Researcher: The target is the post-transcriptional regulator ComN from Bacillus subtilis: MEKHPADLYKDHVRPFLYSKLEEFKILGYDDVELESLWSYLTDKKWKKKTELSIYELASDILSVKIGEFMNYATVESFKTSNWLGSEEGQEALEELLR

The starting minibinder is: SLEEQRRIAEAIIDFSRRRNRELLARLPKGSIGKRRRVRLLKEVQRQLVRDLKEFVNEQEAAARAAQ

Co-folded model of the target and the binder:
């Protein structure tokens, strides 16, 4: 798991994360996981954030745009489905390089 | 102090859960359009952020007064 300074406040802002997931659900995106939303915030929105206020974190969570989040989630899904990164793909590559 | 920080954190978590539940209960329970339901949810979200800001300020002020 990646560490980010905001991780210390995750439980403080959990109700806001749930509220945002409910918004996504109303918009037709009902398979979004809390951990995926948190990763988006720490990886993209808060990448360079050095000062942390629970009020600002809550506001940032609630301001997430579904389109921007879905773009991030799509890219991450592509990374995890990369055939070359899979066990099967690595084994095939090793055979070719012998 | 760590004890004071822990107490404030627990209070914030409890407040956030209670207030979010109270505000969500104000949403219409019948069938309404997606756009209206999202608009009303965003109003709840904005109010929750305002209420949280006030609550945090009160907790910090109470902590200073106890010193």
């Amino acid at each position: 798991m990646e560490k980010h300074p905001a991780d210390l406040y995750k439980d403080h802002v959990r109700p806001f994360l749930y509220s945002k997931l409910e918004e996504f659900k109303i918009l037709g995106y009902d398979d979004v996981e809390l951990e995926s939303l948190w990763s988006y915030l720490t990886d993209k929105k808060w990448k360079k954030k050095t000062e942390l206020s629970i009020y600002e974190l809550a506001s940032d969570i609630l301001s997430v745009k579904i389109g921007e989040f879905m773009n991030y989630a799509t890219v991450e899904s592509f990374k995890t489905s990369n055939w070359l990164g899979s066990e099967e793909g690595q084994e095939a590559l090793e055979e070719l390089l012998r | 102090s760590l004890e004071e920080q822990r107490r404030i954190a627990e209070a914030i978590i409890d407040f956030s859960r209670r207030r979010n539940r109270e505000l969500l209960a104000r949403l219409p329970k019948g069938s309404i359009g997606k756009r209206r339901r999202v608009r009303l949810l965003k109003e709840v979200q904005r109010q929750l952020v305002r209420d949280l800001k006030e609550f945090v300020n009160e907790q910090e002020a109470a902590a200073r007064a106890a010193q």

Modeller: All structures and outcomes here come from computation, and none from measurement.

Researcher: What do I12->M in binder helix 1, with L52->W and K53->L in helix 2, do to affinity?

Modeller: The start has no reliable placement on the target, so its contacts are unknown. The edits leave predicted affinity just as poor. This design cannot be placed either, and the start remains our reference, the best design so far.

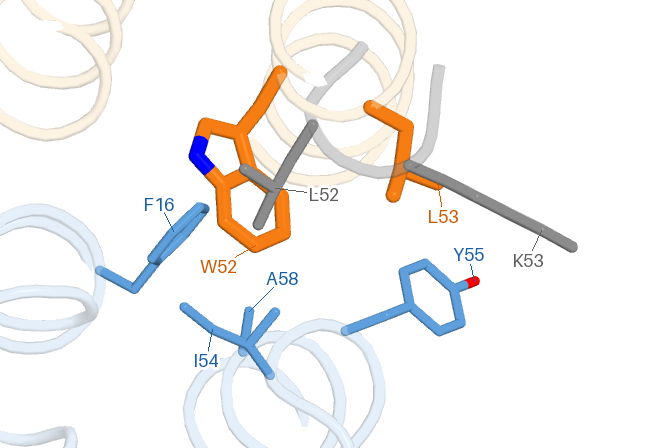
L52->W and K53->L with target F16, I54, Y55 and A58; old side chains are gray, new ones orange and target residues blue. These views use one predicted model apiece and draw its polar contacts as dashes; the text counts only contacts that most of the models share.

Researcher: Does Q45->W, in helix 2, strengthen, weaken or preserve binding?

Modeller: It preserves the same poor binding, by this estimate. With the placement still uncertain, the edit is dropped.

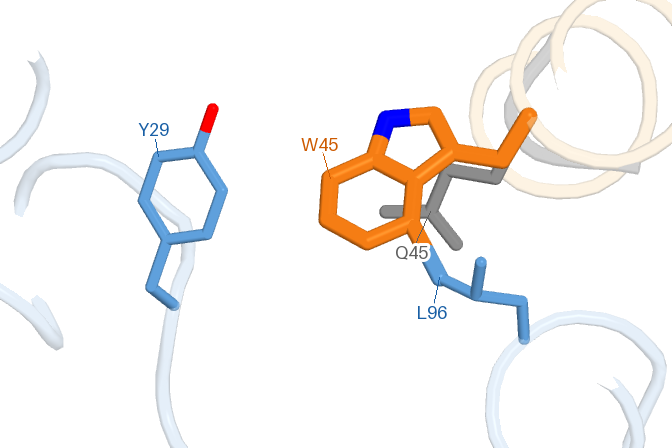
Q45->W with target Y29 and L96, the old binder overlaid on the new pose.

Researcher: Do K53->L and A66->R, both in helix 2, strengthen the binder's hold?

Modeller: No, predicted binding stays roughly where it was. There are no dependable contacts to interpret, and neither edit is kept.

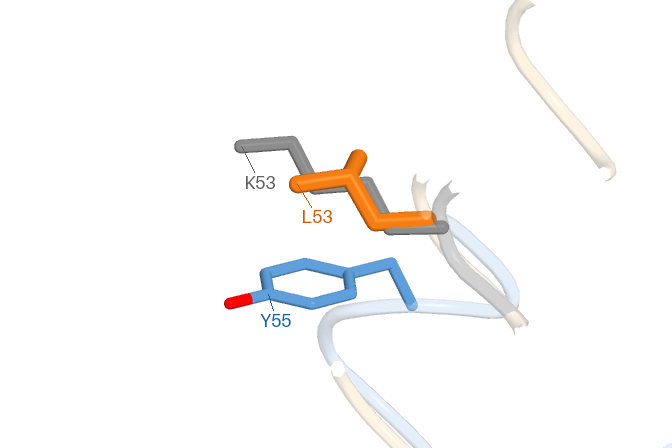
K53->L with target Y55.

Researcher: Would you expect S16->V, in helix 1, to help engage the target?

Modeller: No, modelled engagement seems unaffected. The binder still finds no convincing site, so the start stays the reference.

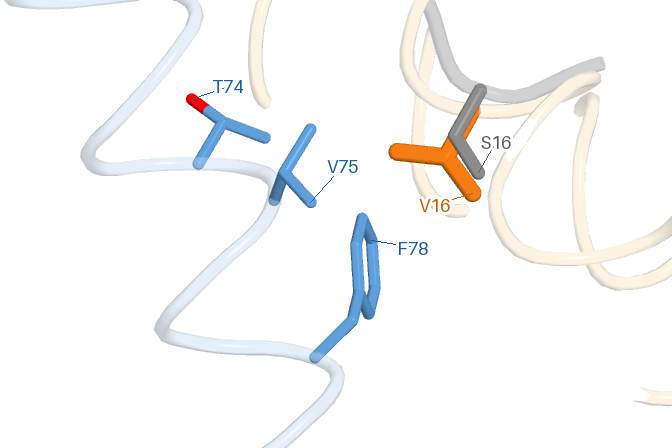
S16->V with target T74, V75 and F78, the old binder overlaid on the new pose.

Researcher: What do A9->L, N20->M and L24->R, along helix 1, do to affinity?

Modeller: They raise predicted affinity, and this becomes the reference. The binder now has a defined position: its L9 rests against target H12, its M20 meets target S19, and its R24 forms a salt bridge with target E22. Added nonpolar surface and a complementary charge plausibly anchor the helix, though no single edit can take the credit.

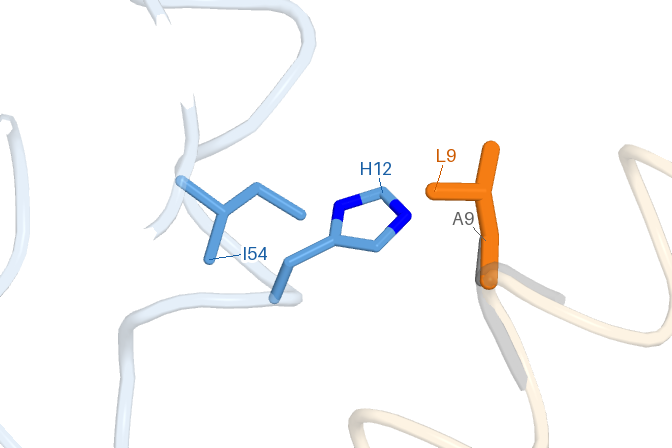
A9->L with target H12 and I54.

Researcher: Binder I12 lies against target I54. What is your best estimate for I12->G?

Modeller: It strengthens binding, by this prediction, and is carried forward. G12 hardly reaches target I54, but binder L9 and I13 now contact that residue, and binder V49 meets target S59. Some contacts go, including binder L9 with target H12 and binder L52 with target F16. Removing the branched side chain probably lets its neighbours settle around target I54.

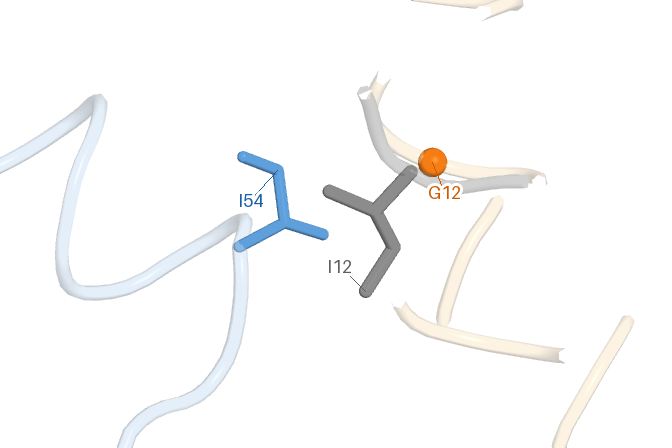
I12->G with target I54, the old binder overlaid on the new pose.

Researcher: In helix 2, K42 touches target E23 and L48 touches target F16. Do K42->R and L48->A strengthen the hold?

Modeller: Yes, predicted binding strengthens, and both join the reference. R42 adds a salt bridge to target E23, A48 still touches target F16, and binder M20 gains contact with target F16 and S19. Arginine may reach the carboxylate better, and alanine may leave room around the aromatic ring, but their contributions are not separated.

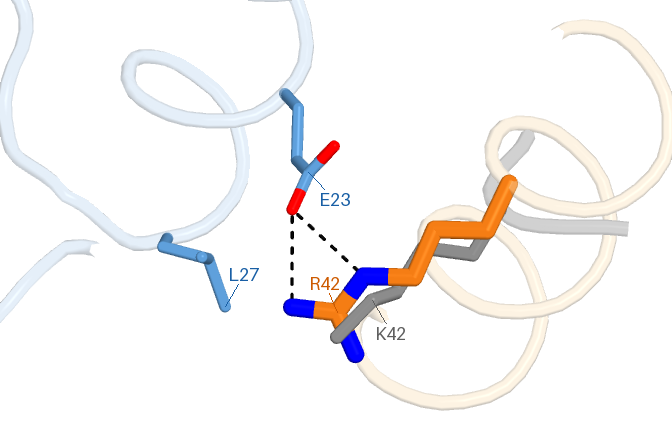
K42->R with target E23 and L27.

Researcher: Binder I13, in helix 1, contacts target H12, while E43, in helix 2, has no consistent partner. Would you expect I13->G with E43->R to help?

Modeller: No, they are predicted to hinder engagement greatly, so the reference stands. The binder shifts, G13 only grazes target L62, and R43 has no consistent partner either. Binder L9 loses target H12, and binder M20 loses target F16 and S19. Those losses may explain the drop, but this design alone cannot show which edit causes it.

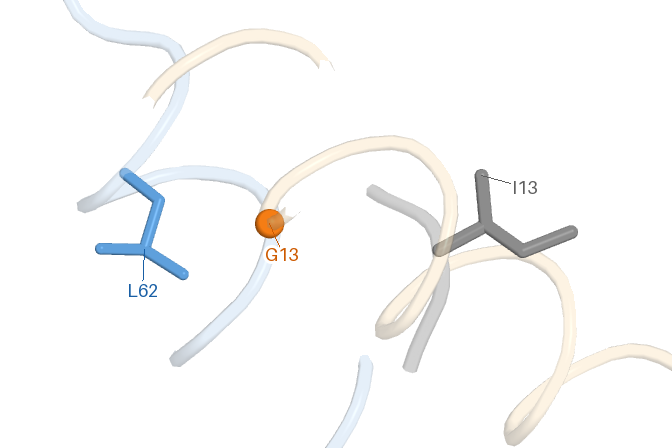
I13->G with target L62, the old binder overlaid on the new pose.

Researcher: Binder M20 lies across target P15, F16 and S19, and binder A48 meets that same F16. What do M20->L and A48->Y do to affinity?

Modeller: They sharply reduce predicted affinity and are discarded. The binder no longer has a reliable placement. Tyrosine might crowd target F16, or branched leucine might fit less well than flexible methionine.

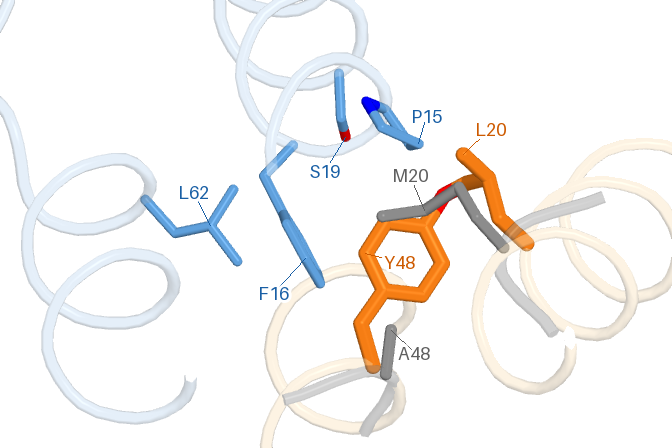
M20->L and A48->Y with target P15, F16, S19 and L62.

Researcher: Binder S16 skims target P15 and F16, R24 pairs with target E22, and K53 leans on target Y55. Do S16->V, R24->L and K53->L strengthen, weaken or preserve binding?

Modeller: They weaken it greatly, by this prediction, and the reference is unchanged. No trustworthy pose remains. Leucine at 24 cannot form the salt bridge, and valine at 16 may crowd a tight spot, but both explanations are inferences.

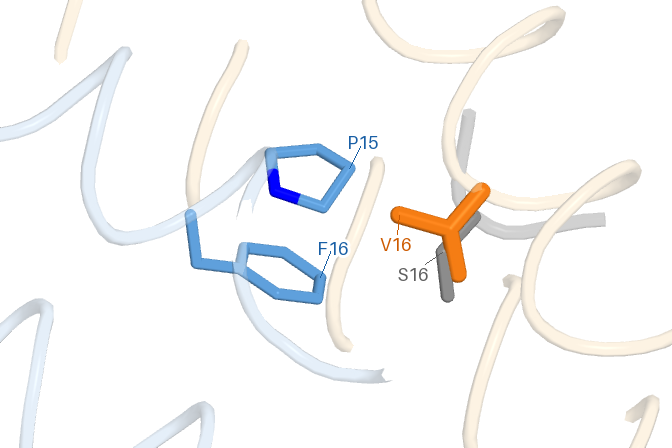
S16->V with target P15 and F16.

Researcher: Does K53->L alone, at that contact with target Y55, strengthen the hold?

Modeller: No, predicted binding stays about level, so lysine is retained. L53 still meets target Y55, and binder V38 picks up target E23. Either side chain's hydrocarbon seems to suit the ring, which points to the edits at 16 or 24 for the previous loss.

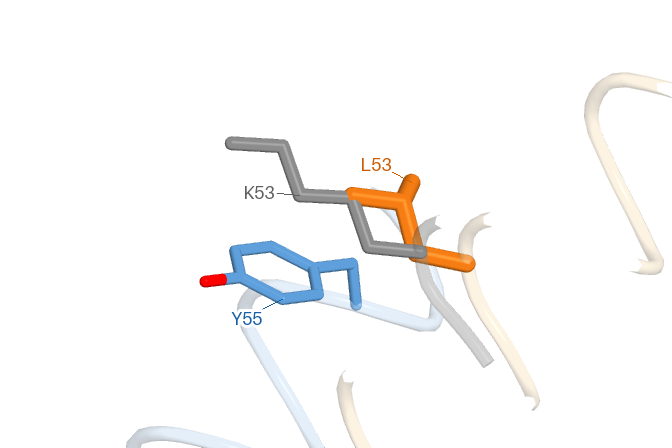
K53->L with target Y55.

Researcher: Would you expect I13->G alone to help, given that I13 touches target H12?

Modeller: Yes, it is predicted to help greatly, and this becomes the reference. G13 only brushes target H12 and I54, yet binder E10 now reaches target H12, R17 reaches target P15, and V56 reaches target Y55. Losing the bulk probably lets the helices sit closer to the target. The earlier loss with E43->R therefore seems due to that edit or to the combination.

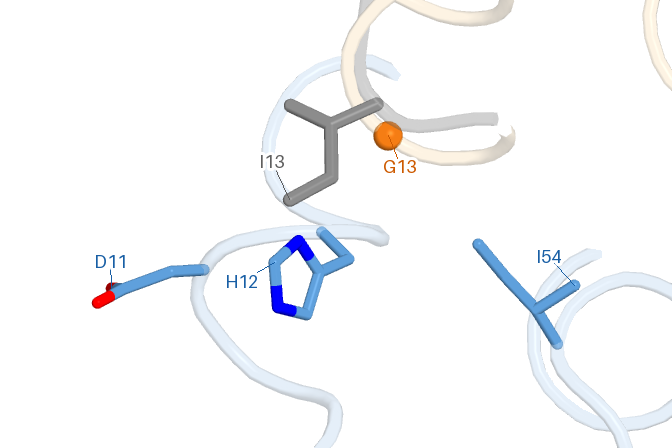
I13->G with target D11, H12 and I54.

Researcher: Binder Q45 hydrogen-bonds to target S19 and E23 and touches target L62. Binder A48 and K53 meet target F16 and Y55, respectively. What do Q45->L, A48->M and K53->M do to affinity?

Modeller: They leave predicted affinity about the same and are not adopted. L45 nestles against target F16, S19 and L62, and both new methionines keep their predecessors' partners. Binder M20 loses target F16 and S19. New nonpolar packing may offset the lost contacts and hydrogen bonds.

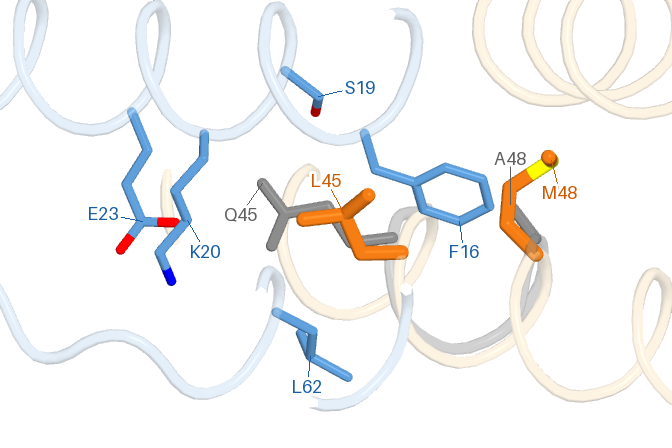
Q45->L and A48->M with target F16, S19, K20, E23 and L62.

Researcher: Binder G13 sits lightly by target H12 and I54, and R42 pairs with target E23. What is your estimate for G13->N with R42->Y?

Modeller: Much weaker predicted binding, so the reference holds. The binder moves, leaving N13 just within reach of target L62 and Y42 without a steady partner. Binder L9 loses target Y9, H12 and I54. Renewed bulk at 13, the missing charge at 42, or both could be responsible.

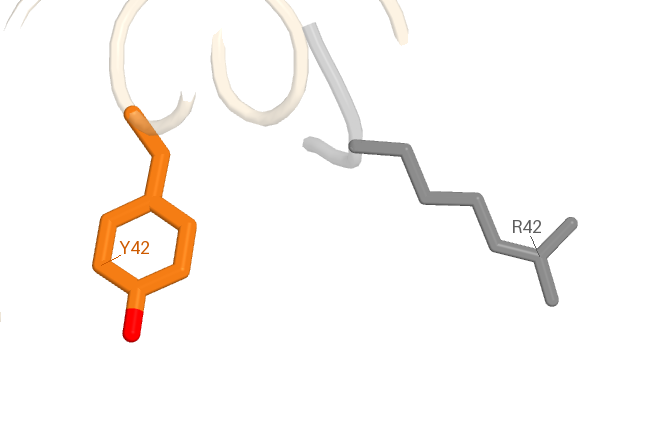
R42->Y, the old binder overlaid on the new pose, with no target residue near enough to draw.

Researcher: Binder L52 sits among target F16, I54 and Y55. Does L52->Y strengthen the hold?

Modeller: No, predicted binding gets far weaker, and leucine stays. Y52 keeps target F16 and I54 but loses Y55. Binder E10, R17 and A48 also lose target H12, P15 and F16, respectively. The larger, more polar ring probably pushes neighbouring parts of the interface apart.

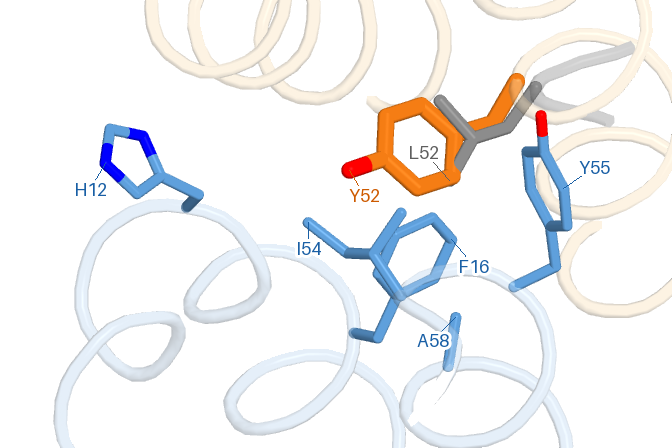
L52->Y with target H12, F16, I54, Y55 and A58.

Researcher: Which design is best overall?

Modeller: The one carrying A9->L, I12->G, I13->G, N20->M, L24->R, K42->R and L48->A. It has a confidently modelled interface and is predicted to bind far better than the start: SLEEQRRILEAGGDFSRRRMRELRARLPKGSIGKRRRVRLLREVQRQAVRDLKEFVNEQEAAARAAQ

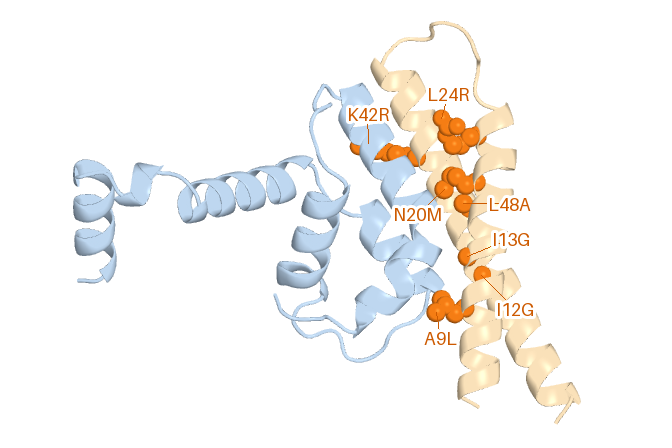
The final complex, with the target pale blue, the binder pale orange and side chains that differ from the start as orange spheres.

Researcher: What does this target want from a binder?

Modeller: The predictions favor a nonpolar core of moderately sized side chains. Binder L9 covers target Y9, H12 and I54, while binder M20, A48, V49 and L52 surround target F16. Further along, binder V38 meets target I26 and L27. Glycine is favored over isoleucine at binder positions 12 and 13, each supported by a single edit.

Beside that core, the favored designs pair binder R24 and R42 with target E22 and E23, although neither arginine is examined alone. Binder Q45 supplies hydrogen bonds, but leucine is tolerated there in one combination. Position 53 accepts lysine or leucine against target Y55, and methionine alongside other edits.

The predictions argue most directly against tyrosine at binder position 52. Combined edits also suggest avoiding tyrosine at 48, reversing the charge at 43, or removing either salt bridge.